Student: The target is the UDP-glucose/GDP-mannose dehydrogenase C-terminal domain-containing protein from Guillardia theta.

Target sequence: MPSYVVQHVQMALNDDKKPLNGSKILLLGIAYKANIGDTRESPAFVIWKLLEESKASVSYYDPLVPKIKGHLSSQFQFLKGRTGIPDDELPGELATSDCVVVITPHSFFKQQDAVGGRQCIIQPALQTYNGPVVDTRNWVPASWGLKVYKA

Starting nanobody sequence: QVQLVESGGGLVQAGGSLRLSCAASGALSRFPLVTWFRQAPGKEREFVAAVNIKTGATTYLPSVKGRFTISRDNAKNTVYLQMSSLKPEDTAVYYCGGRGKRGGYRDGGIDYWGQGTQVTVSS

This is the structural model for those sequences.
């Protein structure tokens, strides 16, 4: 599944005549499962590794995982200490991103599904994003008018 | 060949207002997104605001939200940045950038840049 996701990222960038090398990729949700902060066995780490092996620049937005910590296998040590894009920097990060990849969207990523005291930041920010979205979860509604590649 | 030209910069006292313009040499509808950035001396270029040309949706840097308004006028092929309640920290060269349908990956996917317009806010 991770290599299939990366193939879709490459296809999306290719349609924009961009190589994966040097592209800026934003991952949405890196937890193992929605609505938790646990990254153990998360497919996002494999996706990230593959993207960086192709020399893409990778960042992530996941408020439940503000920093990547804990025990990491040797192949993922390069991720130790990486921090997520904070809410207030997200519009700027999106403005410069070449591709967005939806991996583990939490319920608060949509305004209608947000509960508790956590604000939904990503859905409004996407209104001014015009790049491709690789969607691994059928998360992006067609009504948003985004250029979606379903993986 | 499409160009973006910024104008409207100048010297203003703190608390004052300015309106910046970003005029496109062709149809503004060719740009799905137009973005304002700024760069202060010795600092990296910073996102300020963006407008989706088709929908009119906007996003802002949090420190300018409520003080700056980005808007578009498709008939004049121009995007505006209305700046109010200006602070000395808003001093910078302001650039507009447009992302084309077949955008490149330079400068985070912005294909077309203006020359910039200086905004100086005195205390």
């Amino acid at each position: 599944m991770p290599s299939y996701v990366v193939q879709h990222v490459q296809m999306a960038l290719n349609d924009d005549k961009k190589p994966l090398n040097g592209s800026k990729i934003l991952l949405l949700g890196i937890a193992y499962k929605a609505n938790i902060g646990d990254t153990r066995e998360s497919p996002a780490f494999v996706i990230w590794k593959l993207l960086e092996e192709s020399k893409a620049s990778v960042s992530y937005y996941d408020p439940l995982v503000p920093k990547i910590k804990g025990h990491l296998s040797s192949q993922f040590q390069f991720l130790k200490g990486r921090t997520g894009i904070p809410d207030d920097e997200l519009p700027g990060e999106l403005a410069t991103s070449d591709c967005v990849v939806v991996i583990t969207p939490h319920s608060f990523f949509k305004q209608q599904d947000a509960v508790g005291g956590r604000q939904c930041i990503i859905q409004p920010a996407l209104q001014t994003y015009n790049g491709p979205v690789v969607d691994t979860r059928n998360w992006v509604p067609a009504s948003w008018g985004l250029k979606v590649y379903k993986a | 060949q499409v160009q973006l030209v910024e104008s409207g910069g100048g010297l203003v006292q703190a608390g004052g207002s300015l309106r910046l313009s970003c005029a496109a040499s062709g149809a503004l509808s060719r740009f799905p997104l137009v973005t304002w950035f700024r760069q202060a001396p010795g600092k990296e270029r910073e996102f300020v605001a963006a407008v989706n040309i088709k929908t009119g949706a906007t996003t802002y840097l949090p420190s300018v939200k409520g003080r700056f308004t980005i808007s578009r006028d498709n008939a004049k092929n121009t995007v505006y940045l209305q700046m109010s309640s200006l602070k000395p920290e808003d001093t910078a060269v302001y650039y507009c950038g447009g992302r084309g349908k077949r955008g490149g990956y330079r400068d985070g996917g912005i294909d077309y840049w203006g020359q910039g317009t200086q905004v100086t806010v005195s205390s």

Tutor: Every structure and outcome here is a computer prediction, with nothing measured in a lab.

Student: Numbering each chain sequentially, does the binder's p.Lys101Gly/p.Tyr105Gln tighten or loosen binding?

Tutor: Tightens it, by the look of the prediction, so this mutant becomes the incumbent, the design to build on. In CDR3, Lys101 has no lasting contact, whereas Gly101 grazes target Asp16. Gln105 gives up the tyrosine's faint touch on target Lys18, which now forms a salt bridge with binder Asp111. Removing a positive charge near the target's lysines may help, though neither substitution is tested alone.

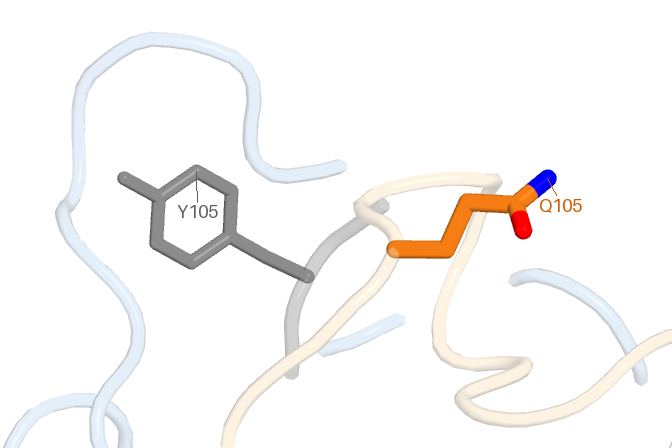
The p.Tyr105Gln site is overlaid on the new pose, old side chain gray and new orange, with no target residue (blue in other close-ups) near enough to draw. In every panel, a dashed line is a polar contact in that particular model; the text goes by what most predictions agree on, which may be fewer bonds.

Student: Tighter or looser binding after p.Asn52Asp/p.Gly103Ala/p.Gly108Arg/p.Gly109Leu?

Tutor: Far looser, as predicted, with no reliable placement on the target. In the incumbent, Asn52 hydrogen-bonds to the backbone of target Gln127, and Gly109's backbone bonds to target Asp98. Binder Gly103 skims target Asp16 and Lys17, while Gly108 skims target Lys24 and Ala95 through Asp98. Bulky replacements for glycine could crowd this close approach, but the cause isn't isolated.

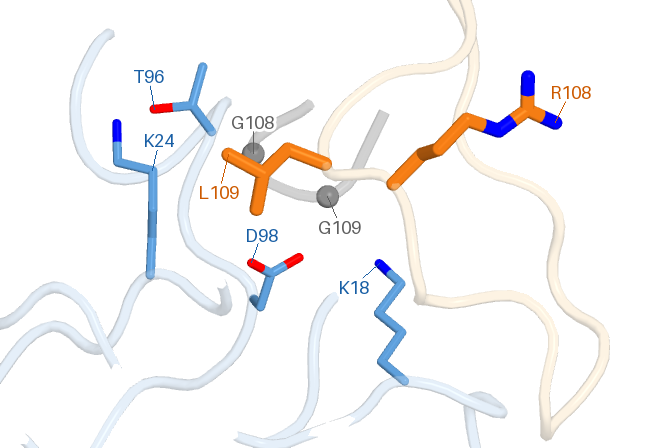
Here p.Gly108Arg/p.Gly109Leu is laid onto the incumbent's pose beside target Lys18, Lys24, Thr96 and Asp98.

Student: Would one anticipate p.Ala50Ser/p.Asp111Ser to bind less well than the incumbent?

Tutor: Yes, much weaker binding is predicted, and no convincing complex emerges. Binder Ala50 only brushes target Thr128, while Asp111 pairs with target Lys18. Serine cannot supply that negative charge, which is a plausible cause, although the substitutions arrive together.

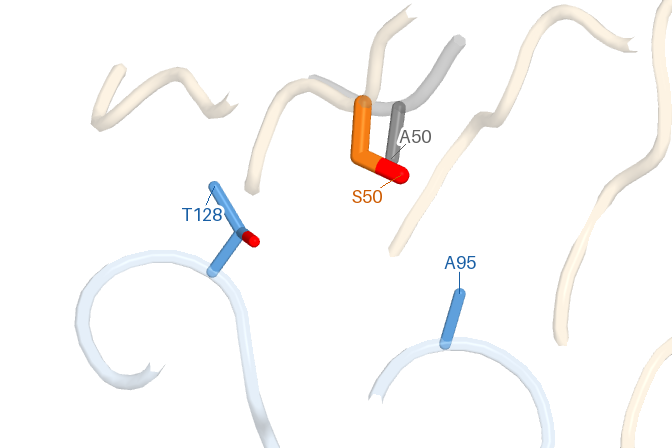
The p.Ala50Ser site appears with target Ala95 and Thr128.

Student: With p.Leu33Gly/p.Thr35Ile/p.Asn52Ile/p.Gly109Leu, is binding tightened or loosened?

Tutor: Greatly loosened in the model, leaving the pose uncertain. Glycine removes the leucine side chain that rests against target Thr128, and Ile52 cannot make asparagine's side-chain hydrogen bond to target Gln127. Ile35 adds bulk near target Ala95, as Leu109 does near target Asp98. Any of these could contribute.

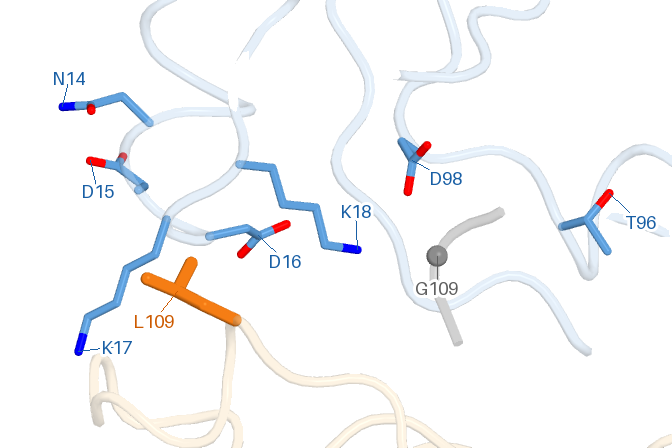
On the incumbent's pose, p.Gly109Leu is shown with target residues including Lys17, Lys18, Thr96 and Asp98.

Student: Tighter or looser after p.Arg99Leu/p.Gly108Glu?

Tutor: Much looser, the prediction says, with no dependable pose. Although it lies near the like charge of target Lys18, binder Arg99 hydrogen-bonds to the target's Ser97 backbone and leans on its Asn130. Leucine lacks that reach and polar tip. Glu108 also puts a charged side chain where glycine lies close to target Asp98, so crowding or repulsion may contribute.

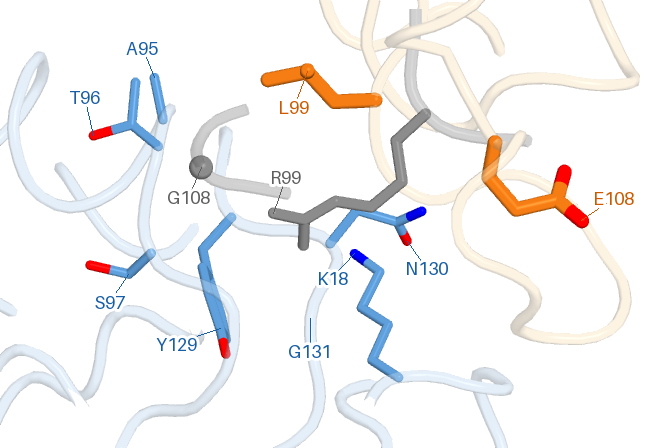
Here p.Arg99Leu/p.Gly108Glu is overlaid on the incumbent's pose near target Lys18, Thr96, Ser97 and Asn130.

Student: Should p.Asn52Tyr/p.Thr58Leu bind less well than the incumbent?

Tutor: Yes, far weaker binding is expected, without a credible docked arrangement. In CDR2, Thr58 has only a glancing contact with target Thr128, whereas Asn52 bonds to the backbone of target Gln127. A large ring may not fit where the small amide does. Aspartate, isoleucine and tyrosine at binder position 52 all accompany large losses, though always alongside other substitutions.

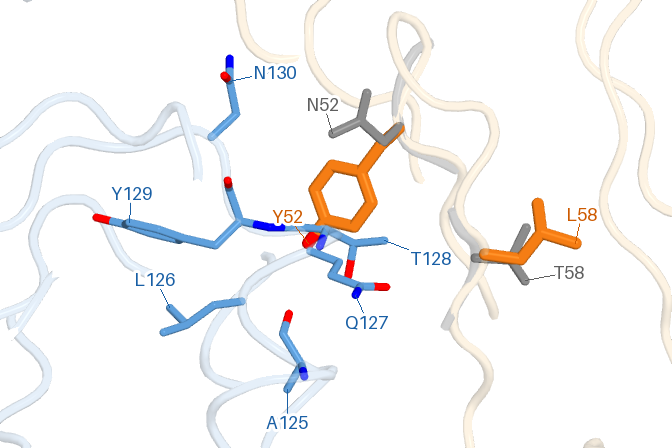
On the incumbent's pose, p.Asn52Tyr/p.Thr58Leu is drawn with target Ala125 through Asn130.

Student: With p.Leu33Ile/p.Arg102Glu, is binding tightened or loosened?

Tutor: Tightened, going by the prediction, and this becomes the incumbent. Ile33 nestles against target Thr128 and Asn130, where leucine reaches only Thr128. Binder Ala50 and Ala57 settle against target Thr128 and Gln127, respectively, although Asp111 loses its salt bridge. Glu102 has no stable contact, replacing arginine's slight touch on target Asp16. Closer packing or a charge better suited to the target's lysines could explain the gain.

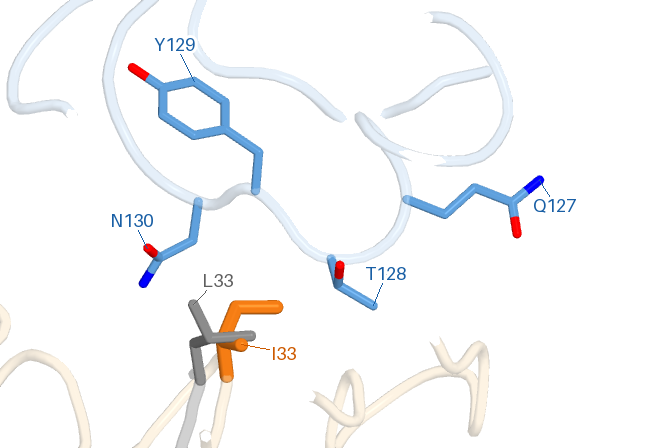
The p.Leu33Ile site is shown with target Gln127 through Asn130.

Student: Tighter or looser after p.Ile33Ala/p.Thr35Phe?

Tutor: Neither, really, in the model, so the incumbent stays. Ala33 hardly reaches target Thr128 and Asn130, but Phe35 presses against target Ala95, which threonine only grazes. Binder Thr59 also meets target Ala125, and Arg99 and Gly109 gain hydrogen bonds to the target backbone at Leu94 and Thr96. These gains may offset the lost packing.

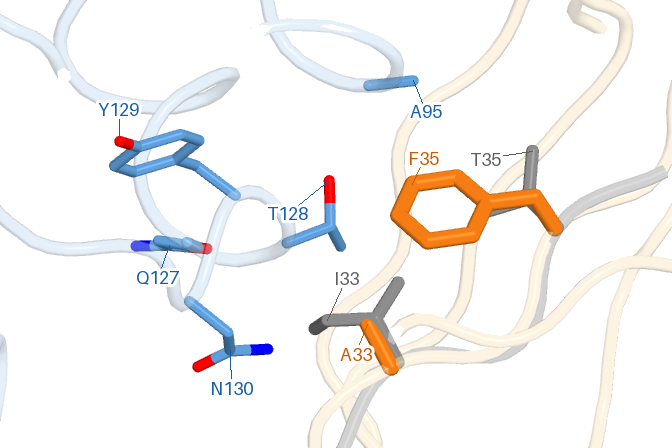
Here p.Ile33Ala/p.Thr35Phe appears with target Ala95 and Gln127 through Asn130.

Student: Would one expect p.Ile33Gln/p.Arg106Val to bind less well than the incumbent?

Tutor: Yes, weaker binding is expected. Gln33 trades packing for hydrogen bonds to target Asn130, which also bonds to binder Pro32's backbone, and binder Asn52 meets target Thr128. Val106 loses arginine's contact with the similarly charged target Lys17. Perhaps the new bonds don't repay the lost packing, since polar groups must shed water to pair up.

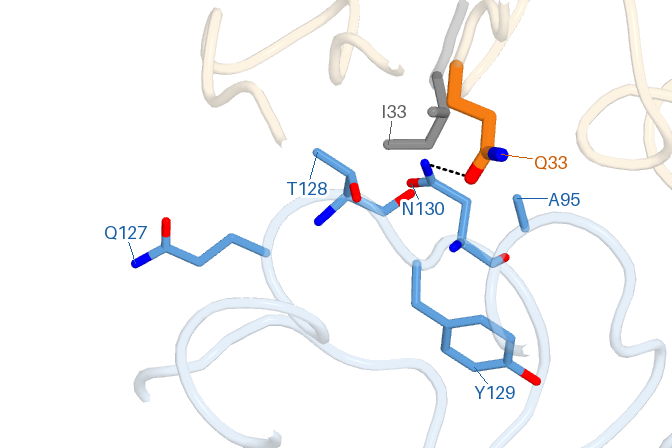
The p.Ile33Gln site is drawn with target Ala95 and Gln127 through Asn130.

Student: Does p.Thr58Gly/p.Arg106Lys tighten or loosen binding?

Tutor: Seemingly neither, as computed, and it isn't kept. Gly58 brushes target Thr128 much as threonine does. Lys106 loses both the packing and the like-charge encounter with target Lys17, so those effects may cancel or simply matter little.

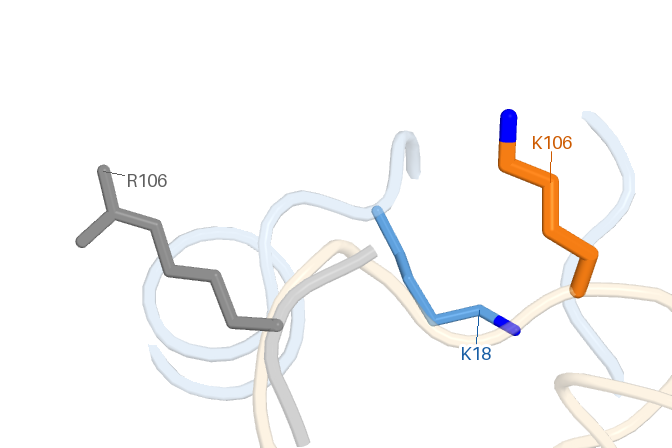
The p.Arg106Lys site appears with target Lys18, the old binder laid onto the new pose.

Student: Tighter or looser after p.Pro32Thr/p.Thr35Met/p.Ala57Thr/p.Arg99Ser?

Tutor: Far looser by prediction, with no trustworthy pose. In the incumbent, Pro32 and Arg99 both rest on target Asn130, Ala57 on target Gln127, and Thr35 lies near target Ala95. Serine is probably too short to reproduce Arg99's bond to target Ser97, but four simultaneous substitutions leave the blame unsettled.

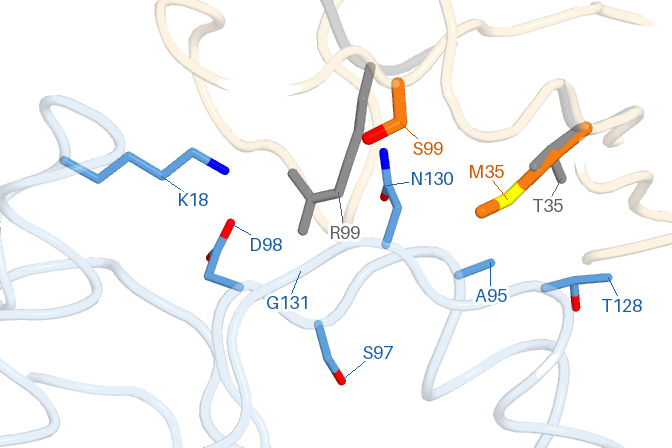
Here p.Thr35Met/p.Arg99Ser is laid onto the incumbent's pose near target Ala95, Ser97, Thr128 and Asn130.

Student: Would one anticipate weaker binding from p.Pro32Ala/p.Arg99Lys?

Tutor: No, comparable binding is predicted, and the incumbent remains. Ala32 still sits against target Asn130. Lys99 loses arginine's packing there but preserves the hydrogen bond to the target's Ser97 backbone, suggesting that a long, positive donor is what this position needs.

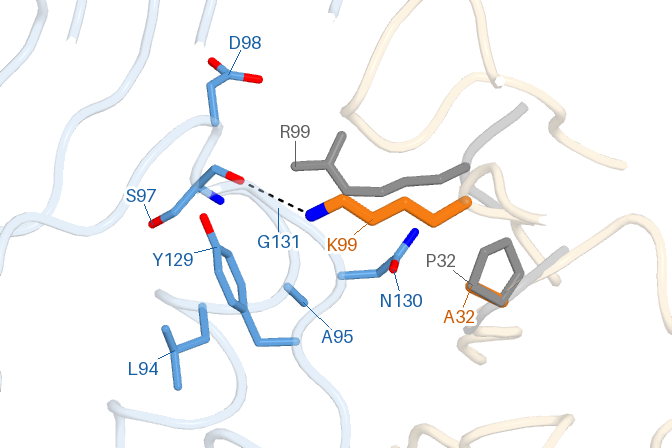
The p.Pro32Ala/p.Arg99Lys sites are shown with target residues including Ser97, Tyr129 and Asn130.

Student: With p.Ala50Ser/p.Arg99Glu, is binding tightened or loosened?

Tutor: Sharply loosened, by the look of the model, which cannot place the binder with confidence. Ser50 adds a hydroxyl where alanine meets target Thr128. Glu99's side chain cannot donate a hydrogen bond to the target's Ser97 backbone, and it brings negative charge near target Asp98. That may outweigh any attraction to target Lys18, though Ser50's share is unknown.

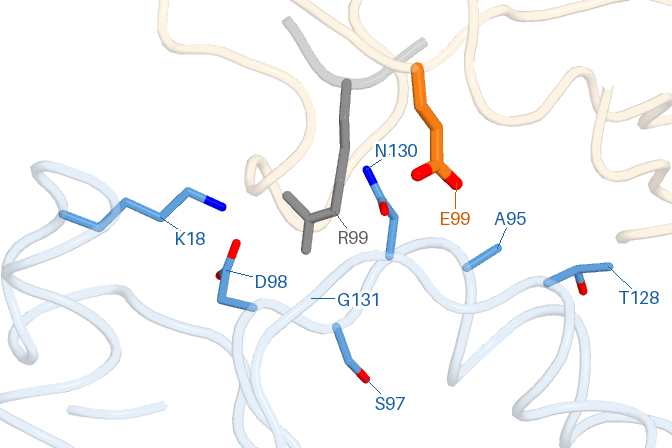
The p.Arg99Glu site appears with target residues including Lys18, Ser97, Asp98 and Asn130.

Student: Tighter or looser after p.Gln105Tyr/p.Ile110Val?

Tutor: Neither, really, in the prediction, so both are dropped. Unlike glutamine, Tyr105 lies against target Asn130, Gly131 and Pro132 and bonds to the Gly131 backbone. Binder Arg99 gains a salt bridge to target Asp98 and a backbone hydrogen bond to target Asn130, while position 110 makes no lasting contact either way. The contacts don't explain why nothing improves.

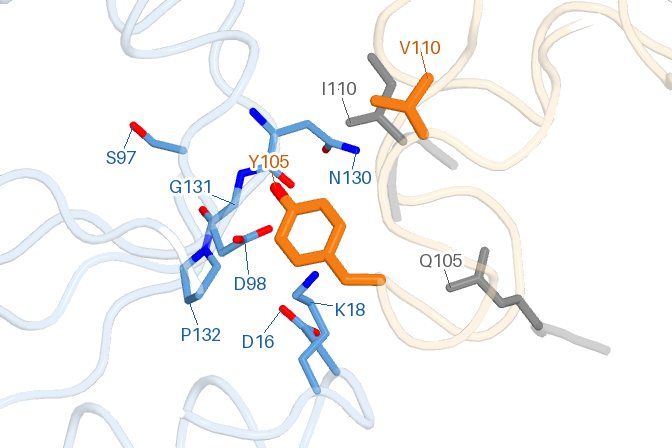
With the old binder laid onto the new pose, p.Gln105Tyr/p.Ile110Val is shown near target Asp98 and Asn130 through Pro132.

Student: Should p.Ile33Ser/p.Ala50Ser/p.Val51Leu/p.Gly104Ser bind less well than the incumbent?

Tutor: No, better binding is expected, making this the new incumbent. Ser33 replaces packing with hydrogen bonds to the target backbone at Thr128 and Tyr129. Its small size may let its neighbours approach: binder Pro32 gains a backbone bond to target Asn130, and Asn52 rests against that residue. Binder Arg99 also bonds to the backbone of target Leu94, while Ala57 leaves target Gln127. Ser50 only grazes target Thr128, and Leu51 and Ser104 lack stable contacts. Ser33 is thus the likeliest contributor, though unproven, and Ser50 is tolerated here despite appearing in two large losses.

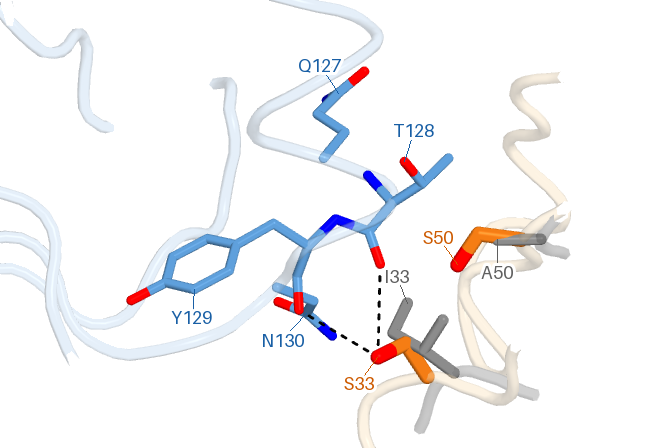
Here p.Ile33Ser/p.Ala50Ser is drawn with target Gln127 through Asn130.

Student: Does p.Ser33Ile/p.Gly109Asn tighten or loosen binding?

Tutor: Loosens it, according to the model. Ile33 regains packing against target Thr128 and Asn130, and Ser50 also meets Thr128, but Ser33's hydrogen bonds disappear, as do the contacts just gained by binder Pro32, Asn52 and Arg99. Asn109 merely brushes target Lys18, losing glycine's backbone bonds to target Thr96 and Asp98. Either substitution could be costly.

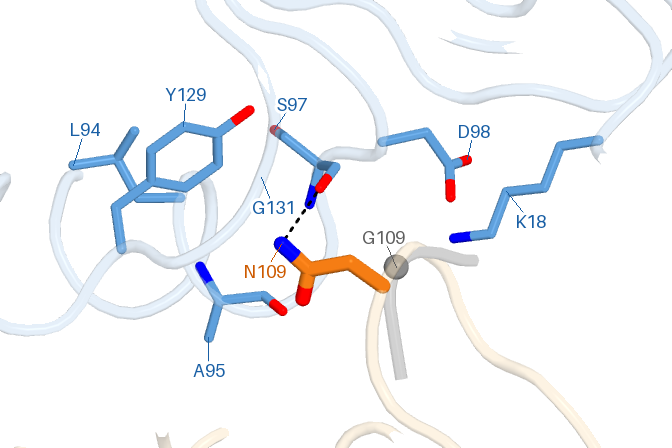
The p.Gly109Asn site is shown with target residues including Lys18, Leu94, Ser97 and Asp98.

Student: Tighter or looser after p.Leu51Val/p.Gly109Asn?

Tutor: Looser, as computed. Val51 lightly touches target Thr128, and Asn109 exchanges glycine's bonds for one to the target's Ser97 backbone. Binder Ser33 switches a bond from target Tyr129 to Asn130, which loses its bond to binder Pro32 and its packing with Asn52. Binder Ser50 meets target Thr128 and Arg99 forms a salt bridge with target Asp16, apparently without compensating. Since earlier incumbents carry Val51, Asn109 is the stronger suspect.

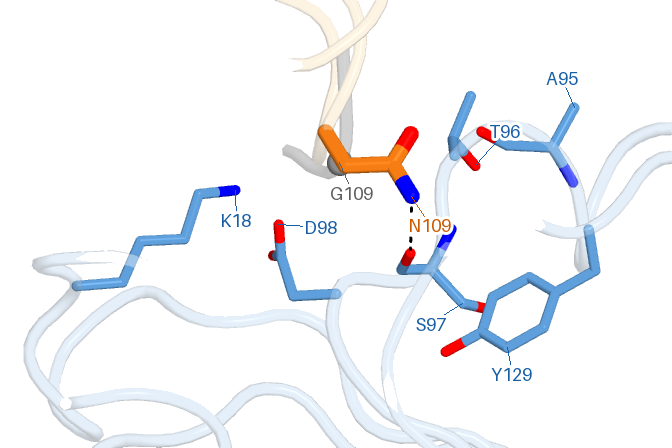
The p.Gly109Asn site appears with target Lys18, Ala95 through Asp98, and Tyr129.

Student: Which design is best overall?

Tutor: The one carrying p.Leu33Ser/p.Ala50Ser/p.Val51Leu/p.Lys101Gly/p.Arg102Glu/p.Gly104Ser/p.Tyr105Gln relative to the start. Its predicted binding is far better, and its interface is modelled with confidence.

Final sequence: QVQLVESGGGLVQAGGSLRLSCAASGALSRFPSVTWFRQAPGKEREFVASLNIKTGATTYLPSVKGRFTISRDNAKNTVYLQMSSLKPEDTAVYYCGGRGGEGSQRDGGIDYWGQGTQVTVSS

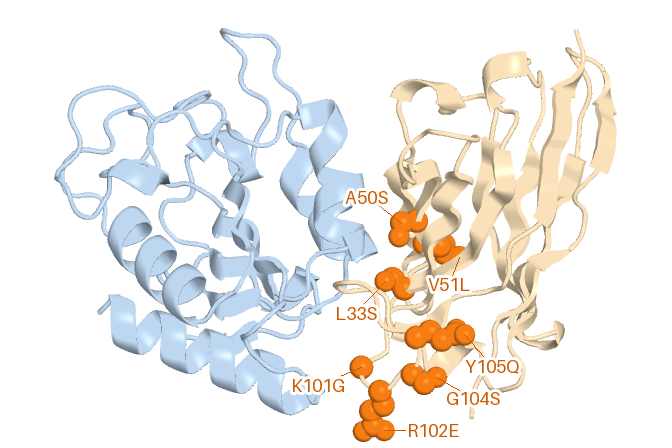
The whole final complex shows the target in pale blue and the binder in pale orange, with side chains that differ from the start as orange spheres.

Student: What does this target want from a binder?

Tutor: The predictions favor hydrogen bonds to its exposed backbone. Small polar side chains suit binder positions 33 and 52, with Ser33 and Asn52 bonding along target Gln127 to Tyr129. Position 99 suits a long, positive donor, with arginine reaching the target backbone at Leu94, Ala95, Ser97 and Tyr129. Glycine is favored at 109, where the binder's own backbone meets target Thr96 and Asp98.

Around these, binder Pro32 rests on target Asn130, and Thr59 bonds to target Thr128. Framework Phe37 covers target Thr96, and Phe47 covers target Pro91, Gly92 and Ala95, although neither they nor Thr59 are varied. Acidic binder residues Glu102 and Asp111 pair with target Lys17 and Lys18.

The predictions disfavor replacing binder Asn52, putting short, nonpolar or acidic residues at 99, enlarging Gly108 or Gly109, and removing Asp111's charge. Because every mutant combines substitutions, each of these preferences remains an inference.